# A minibinder on an NHL repeat-containing protein from Rotaria

The surface covered by the binder consists mostly of β-strand edges and loops, with exposed hydrophobic patches and a few charges among them. It belongs to an NHL repeat-containing protein from Rotaria, shown here as what may be a single domain.

Target: MWNLRILQWLNGASGESIIAGTGVQGNTLSSFDQAFSMAVDMSNNQIYLADLMNNRIMLWPFFSSASSLIIPLSGLVGVTTDAPGNVYATSNTANTVTRYPQGSTSGTVMVSSGLTYPWGLRFDTYGNLYVVDDGSGTIVMFCAGFTAGSVGTIVASGLNQPLDVAFDSNMNMYVCEYGNNRIVKFTKVP

The starting binder had 63 residues: MRFRIEVSNGGDSATLELDLDERSFKVSISRPDQSEDFAGPAESPQLLEMTVNFAMLRFFRRR

The predicted pose of the binder on its target:
């Protein structure tokens, strides 16, 4: 059983401040042995944790001794937020992307076809959603404002067990490949 | 702003440090039979998160 502590400290501080964890959940850290995803939401001073072994997203406000919201989702792997603070999560058993309004445990399935064992997901600065599709070795993009039931566009392929995607400030795309134990950079094309 | 994630289970432990202002991370994993450290810069908050997520998967999942 893993014990989790999430601590914050500032430069020049004489000590650290606990923002989440210290065994509040007691027995939940074994999920870090399977697959773990974390997203820091600086706009709302909180952290989303994908607790894969317990099939739940945990919302931890900074400096709280307990999570403030538990979102159950079977097969949960990846978690991210959009600019308004909606939570998006992948299920690699249902092959879905589900959206949860901020503060809600009730979600809408936004993507239900075209994915095989999806993992990580992230928004770019234009509001496009990128989903890492491990089973197909692809990155699938959904344009900003996409509606439930949309089919995405493959924007990268031939990846070896891709798990997560990220963007820098110049819109270069980075993909971590578990199968090659590396991070691949895709330079933005004008 | 800096974050430190501490995880332990019996004799295994890990410490993940994120420095969002310096755009850097450090991961230390300690096990009874081995230990591993790595660190690096990241150009964006998303890259920091991705690198940490990848490191957590790589070092907590046995191969």
């Amino acid at each position: 059983m893993w014990n989790l502590r999430i601590l914050q400290w500032l430069n020049g501080a004489s000590g650290e401040s606990i923002i989440a964890g210290t065994g509040v959940q007691g027995n939940t850290l074994s999920s870090f042995d399977q697959a773990f995803s974390m997203a820091v939401d600086m706009s709302n001073n909180q952290i989303y944790l994908a607790d894969l072994m317990n099939n739940r997203i945990m919302l931890w406000p900074f400096f709280s001794s307990a999570s403030s919201l538990i979102i159950p989702l079977s097969g949960l792997v990846g978690v991210t937020t959009d600019a308004p603070g909606n939570v998006y999560a992948t299920s690699n058993t249902a092959n879905t992307v589900t959206r949860y309004p901020q503060g809600s445990t009730s979600g809408t399935v936004m993507v239900s076809s075209g994915l095989t064992y999806p993992w990580g997901l992230r928004f770019d600065t234009y509001g496009n959603l990128y989903v890492v599709d491990d089973g197909s070795g692809t990155i699938v993009m959904f344009c900003a404002g996409f509606t439930a039931g949309s089919v995405g566009t493959i924007v990268a392929s031939g990846l070896n067990q891709p798990l997560d995607v990220a963007f820098d400030s110049n819109m270069n795309m980075y993909v971590c490949e578990y199968g090659n134990n590396r991070i691949v950079k895709f330079t933005k094309v004008p | 702003m800096r974050f430190r994630i501490e995880v332990s289970n019996g004799g295994d432990s890990a410490t993940l440090e994120l420095d969002l202002d310096e755009r850097s991370f450090k991961v230390s994993i300690s096990r009874p039979d081995q230990s591993e450290d790595f660190a690096g810069p990241a150009e964006s908050p998303q890259l920091l998160e991705m690198t940490v997520n990848f490191a957590m998967l790589r070092f907590f999942r046995r191969r």

The binder's first strand paired with the target's N-terminal segment, while its helix lay across target residues 36–40 and 163–183. All structures and binding effects described here were computed, and none was measured.

## The first strand and the helix face

The first variant combined I5→A, E6→L and F54→W. Binder I5 had touched target I6 and M38, E6 had formed a salt bridge with target R5, and F54 had rested on target C176, E177, N181 and I183. Predicted binding was about the same, and the starting design remained the current lead. The variant's pose was uncertain, so this says little about what these sites tolerate.

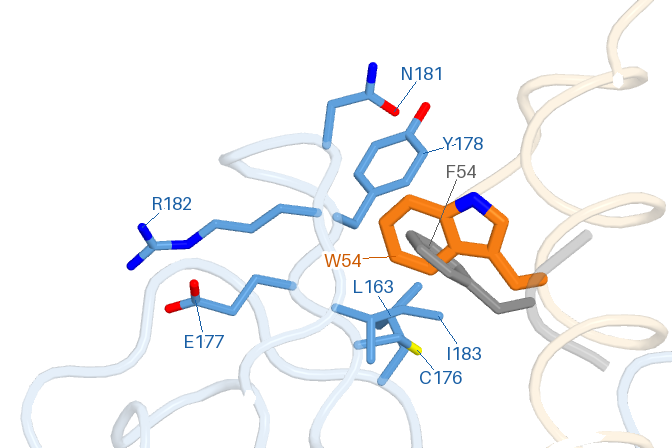
F54→W near target C176, E177, N181 and I183, with the old side chain in gray, the new one in orange and target residues in blue. These views use one predicted model apiece and draw its polar contacts as dashes; the text counts only contacts that most of the models share.

Next came I5→L, Q46→L and R63→K. Besides I5, this involved Q46, which hydrogen-bonded to the backbone of target F123 and F167, and R63, which grazed target Y178. The calculation disfavored the set and gave no reliable pose. Leucine cannot make glutamine's side-chain hydrogen bonds, a plausible cost.

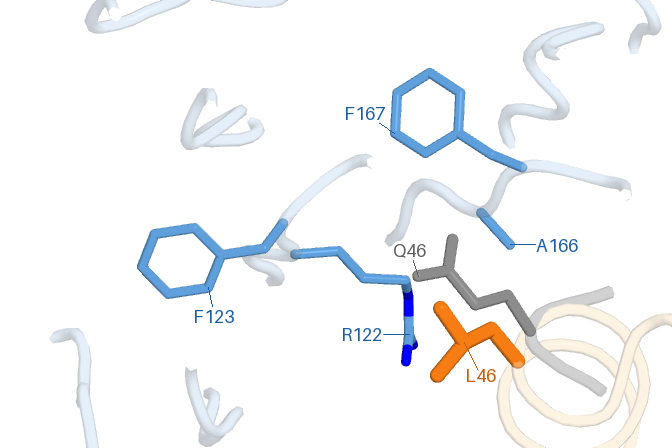
Q46→L beside target R122, F123, A166 and F167.

E17→D, M50→E and R58→A altered a contact with target W9, a methionine nestled among target D164, V165, A166, Y174, C176 and I183, and a hydrogen bond to target N181, respectively. Predicted binding was weaker. No dependable pose emerged, but burying a carboxylate near target D164 would probably be expensive.

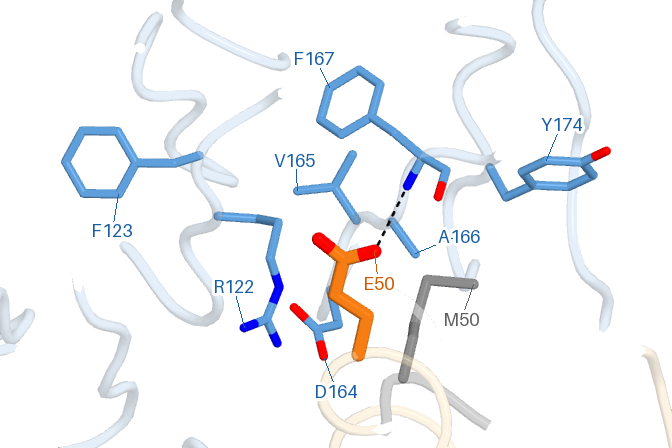
M50→E among target D164, V165, A166 and Y174.

M50→L revisited that pocket, together with M56→L and F60→M, whose original residues lay on target F36 and W2. Predicted binding was essentially unchanged, and the changes were not kept. L50 retained the pocket contacts except Y174, M60 still reached W2, and L56 left F36. Preserving hydrophobic character may have been enough.

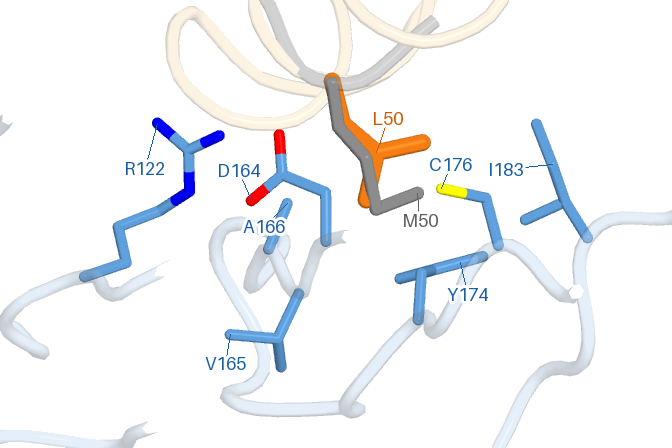
M50→L with target A166, Y174, C176 and I183.

Another variant carried D12→Y, E49→K and F54→S. D12 had only brushed target W2, whereas E49 had a salt bridge to target R122 and F54 covered the patch around target C176. The combination was predicted to diminish binding. Its pose was unresolved, though facing an arginine with lysine and removing an aromatic ring are both likely liabilities.

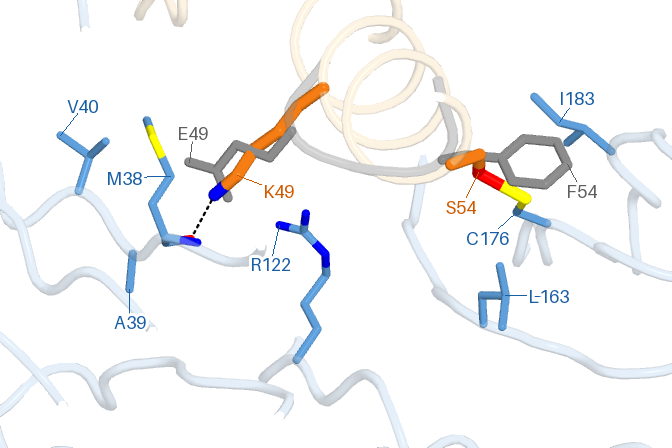
E49→K and F54→S with target V40, R122, C176 and I183.

S8→I and S44→R replaced serines that bonded to the backbones of target N3 and F167, S8 through its own main chain. Predicted binding weakened, again without a trustworthy pose. Arginine may fit poorly where a small hydroxyl sat just ahead of the helix.

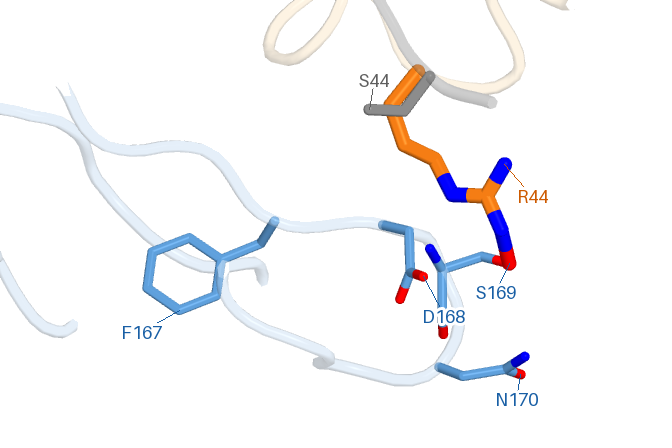
S44→R beside target F167, D168 and S169.

## The target's N-terminal segment and the helix ends

V7→L and N9→K changed a residue touching target L4 and one that touched target W2 and hydrogen-bonded to target M1. The pair was predicted to boost binding and became the current lead. L7 stayed on L4, while K9 kept only W2. Elsewhere, binder F3 gained target I47 and F54 lost target I183. The larger leucine may pack better, but the contacts offer no clear explanation.

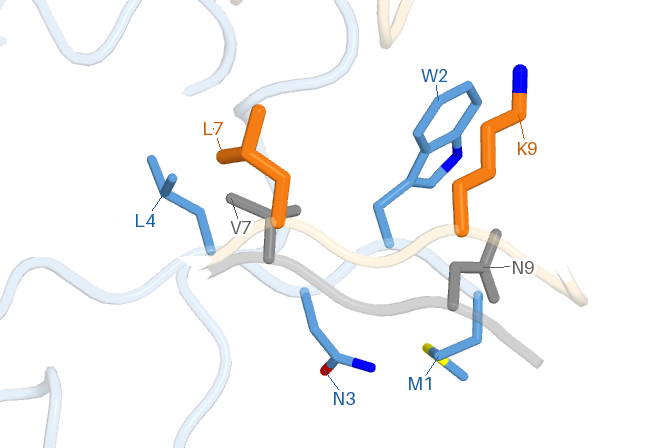
V7→L and N9→K along target M1, W2, N3 and L4, with the two binders superimposed.

R4→L, E6→D and D19→F followed. R4 had lain on target L7 and W9 and paired with target E16; E6 paired with target R5 but also sat near E16; D19 skimmed target N11. This variant was disfavored by the calculation and could not be placed reliably. Losing the R4 salt bridge may have contributed.

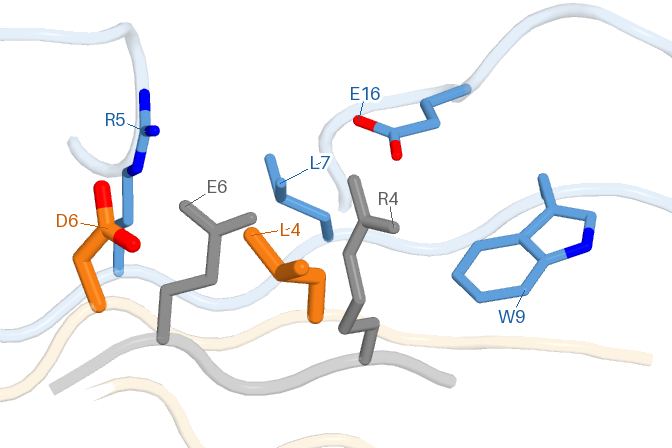
R4→L and E6→D, superimposed on the earlier pose, with target R5, L7, W9 and E16.

E6→D appeared again with P45→Q and L57→A. P45 had no persistent target contact, and L57 touched target L163. Predicted binding was stronger, making this the current lead. D6 kept the salt bridge to R5 without approaching E16, Q45 hydrogen-bonded to the backbone of target V40, and A57 touched target F36, L163 and Y178. Less repulsion and an added hydrogen bond could both have helped.

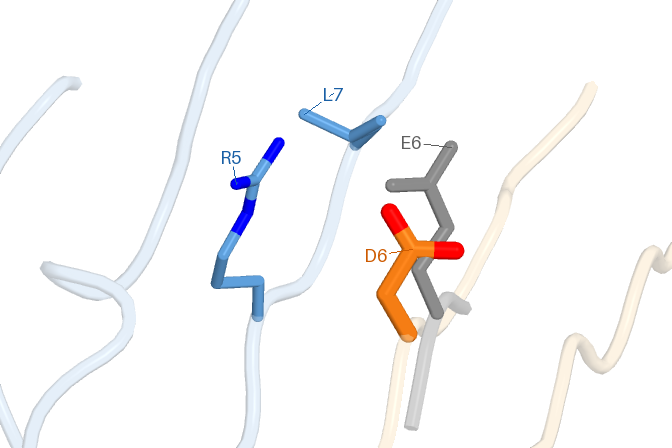
E6→D next to target R5 and L7.

## The Y174 patch and its neighbors

L47→R, M50→Y and F60→L replaced a leucine on target A166, D168 and Y174, the pocket methionine, and a ring on target W2 and Q34. Predicted binding was far weaker, with no credible pose. Putting a charge and a rigid ring on adjacent helical turns may have disrupted packing around Y174.

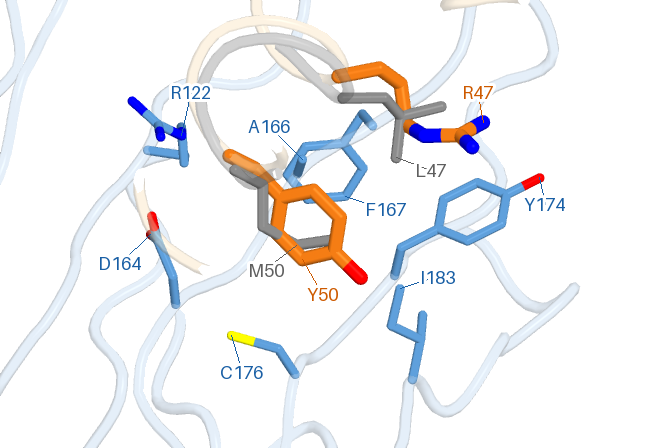
L47→R and M50→Y with target A166, Y174, C176 and I183.

L47→F tested the same leucine site, alongside D6→Y and S8→G, at residues bonded to target R5 and N3. The calculation showed no real preference, so the current lead stood. F47 touched target Y174 and I183, and Y6 traded the salt bridge for a hydrogen bond to target E16. Y6 and G8 both kept their backbone pairing, which depends little on any particular side-chain contact.

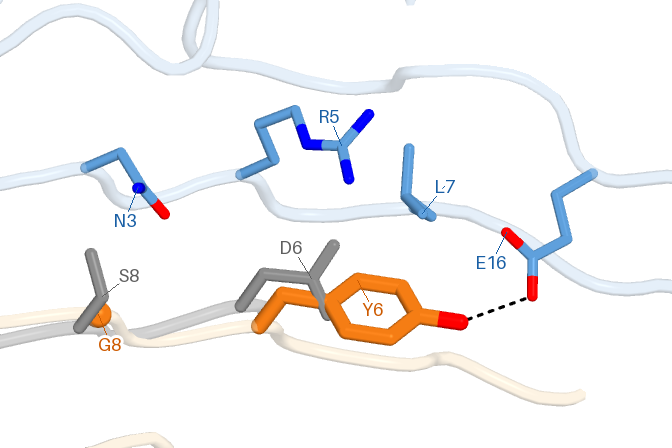
D6→Y and S8→G with target N3, R5, L7 and E16.

M50→Y returned with F60→N and R62→W; R62 had bonded to target Y178 through its backbone. The set was predicted to diminish binding. Y50 kept methionine's partners and W62 reached target L52 and W119, but N60 lost target Q34, and binder F54 lost target E177, N181 and R182. The bulkier tyrosine may have displaced its helical neighbor.

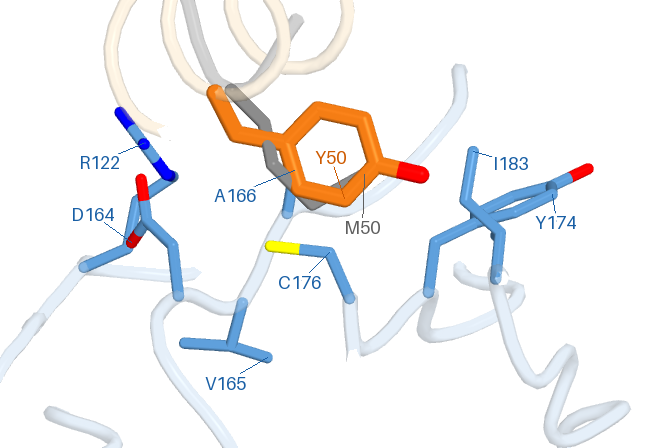
M50→Y among target D164, A166, Y174, C176 and I183.

## The helix C-terminus and the sheet

In L18→I, D19→K and R58→K, the original residues had, respectively, no lasting contact, a glancing one with target N11, and a hydrogen bond to target N181. Predicted binding was weaker. K58 preserved that bond and touched target Y178, but binder M1 and F3 lost target F62, and F3 also lost target I47. The sheet changes may have loosened that corner.

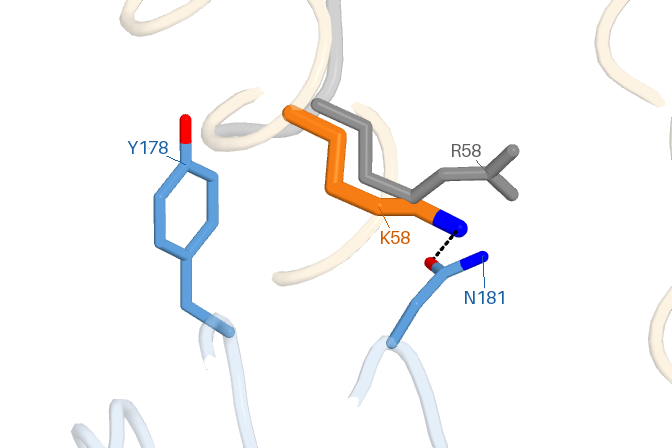
R58→K beside target Y178 and N181.

M56→V, A57→W and R62→I involved residues on target A35 and F36, on target F36, L163 and Y178, and at Y178, respectively. The calculation favored this variant, which became the current lead. V56 kept its partners, and I62 reached target W119. W57 packed against target S37, W119, L163 and D164 and hydrogen-bonded to the F36 backbone. An indole offers both a broad face and a donor, which probably suits this site. However, the pose also shifted, with the binder's first strand losing N-terminal contacts and pairing with target F32, so no single change can be credited.

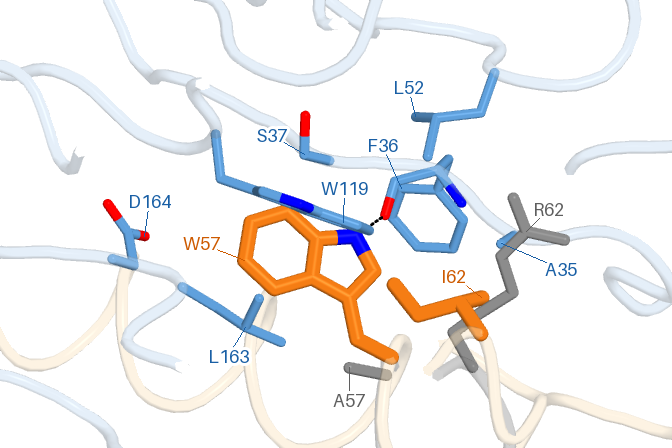
A57→W and R62→I with target F36, S37, W119, L163 and D164.

R4→E, R58→K and F60→R replaced side chains lying on target W9, on target Y178 and N181, and on target D33, Q34 and A35. Predicted binding was much weaker. R60 formed a salt bridge with D33 and K58 still bonded to N181, but the pose moved again. E4 paired with the backbone of target L7, while the strand lost contacts at target F32 and F36. The new salt bridge apparently could not offset the rearrangement.

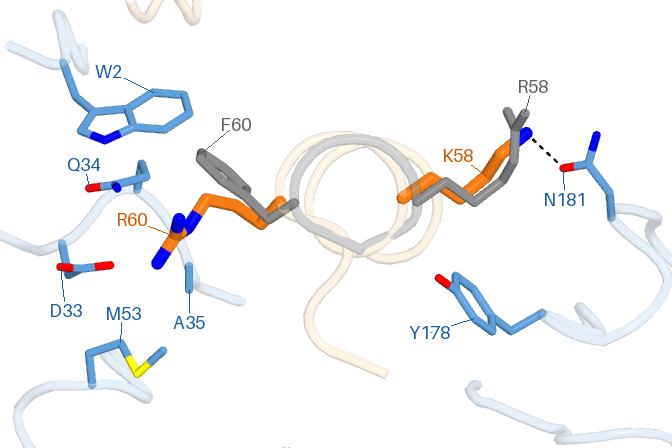
R58→K and F60→R with target D33, Q34, A35, Y178 and N181.

E43→K, V52→D and R61→Y altered an acid near target D168, a valine on target M38, and an arginine at the edge of target Y178. The calculation strongly disfavored the variant and found no convincing pose. Any relief of repulsion at D168 may have been outweighed by placing a charge against M38.

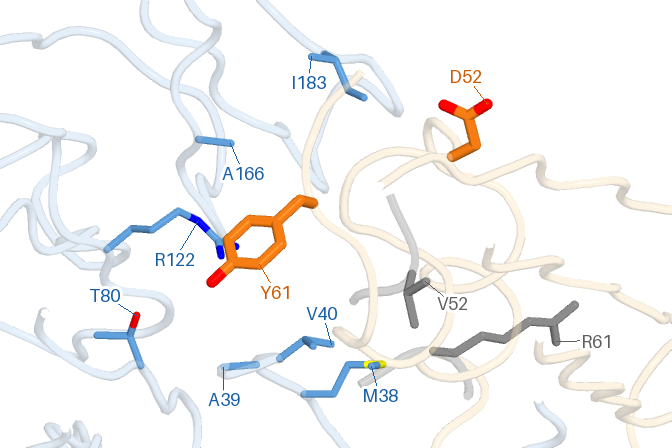
V52→D and R61→Y, superimposed on the earlier pose, with target M38, A39 and V40 among the residues drawn.

F3→L came with R23→L and A39→S. F3 had packed against target I19 and I47, while the other two had no stable target contacts. Predicted binding was stronger, and the changes were kept. L3 only grazed target M38 and I47, and L23 and S39 stayed off the target. The strand pairing with target F32 disappeared, and binder Q46 gained a backbone hydrogen bond to target R122. These contacts do not readily explain the gain.

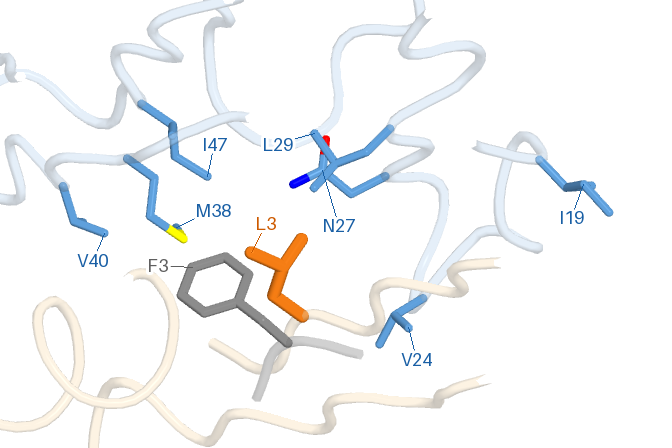
F3→L near target I19, M38 and I47.

## What this surface asks of a binder

That variant was the best overall, with a confidently modelled interface and much stronger predicted binding than the start. It carried F3→L, E6→D, V7→L, N9→K, R23→L, A39→S, P45→Q, M56→V, L57→W (by way of alanine) and R62→I.

Final binder: MRLRIDLSKGGDSATLELDLDELSFKVSISRPDQSEDFSGPAESQQLLEMTVNFAVWRFFRIR

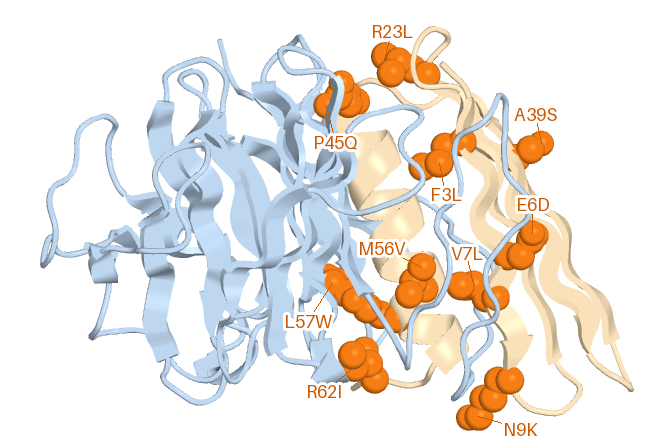
The final complex, with the target in pale blue, the binder in pale orange and side chains that differ from the start as orange spheres.

The predictions favor an interface carried by the binder's helix, since the first strand's original pairing did not persist. Hydrophobic L47, M50 and F54 cover the target patch around A166, Y174, C176 and I183, while V52 and V56 meet target M38 and F36. W57 and I62 pack against target W119, and F60 lies on target Q34 and A35.

Polar residues are favored where they have specific partners. Binder S44, Q45, Q46 and N53 bond to the target backbone, E49 pairs with target R122, R58 with target N181, and R63 with target D134.

The calculations argue against charges at binder positions 47, 50, 52 and 60, tyrosine at 50, serine at 54, charge reversal at 49, and loss of the hydrogen-bonding side chains at 44 and 46. Because every variant combined changes, these preferences remain inferences.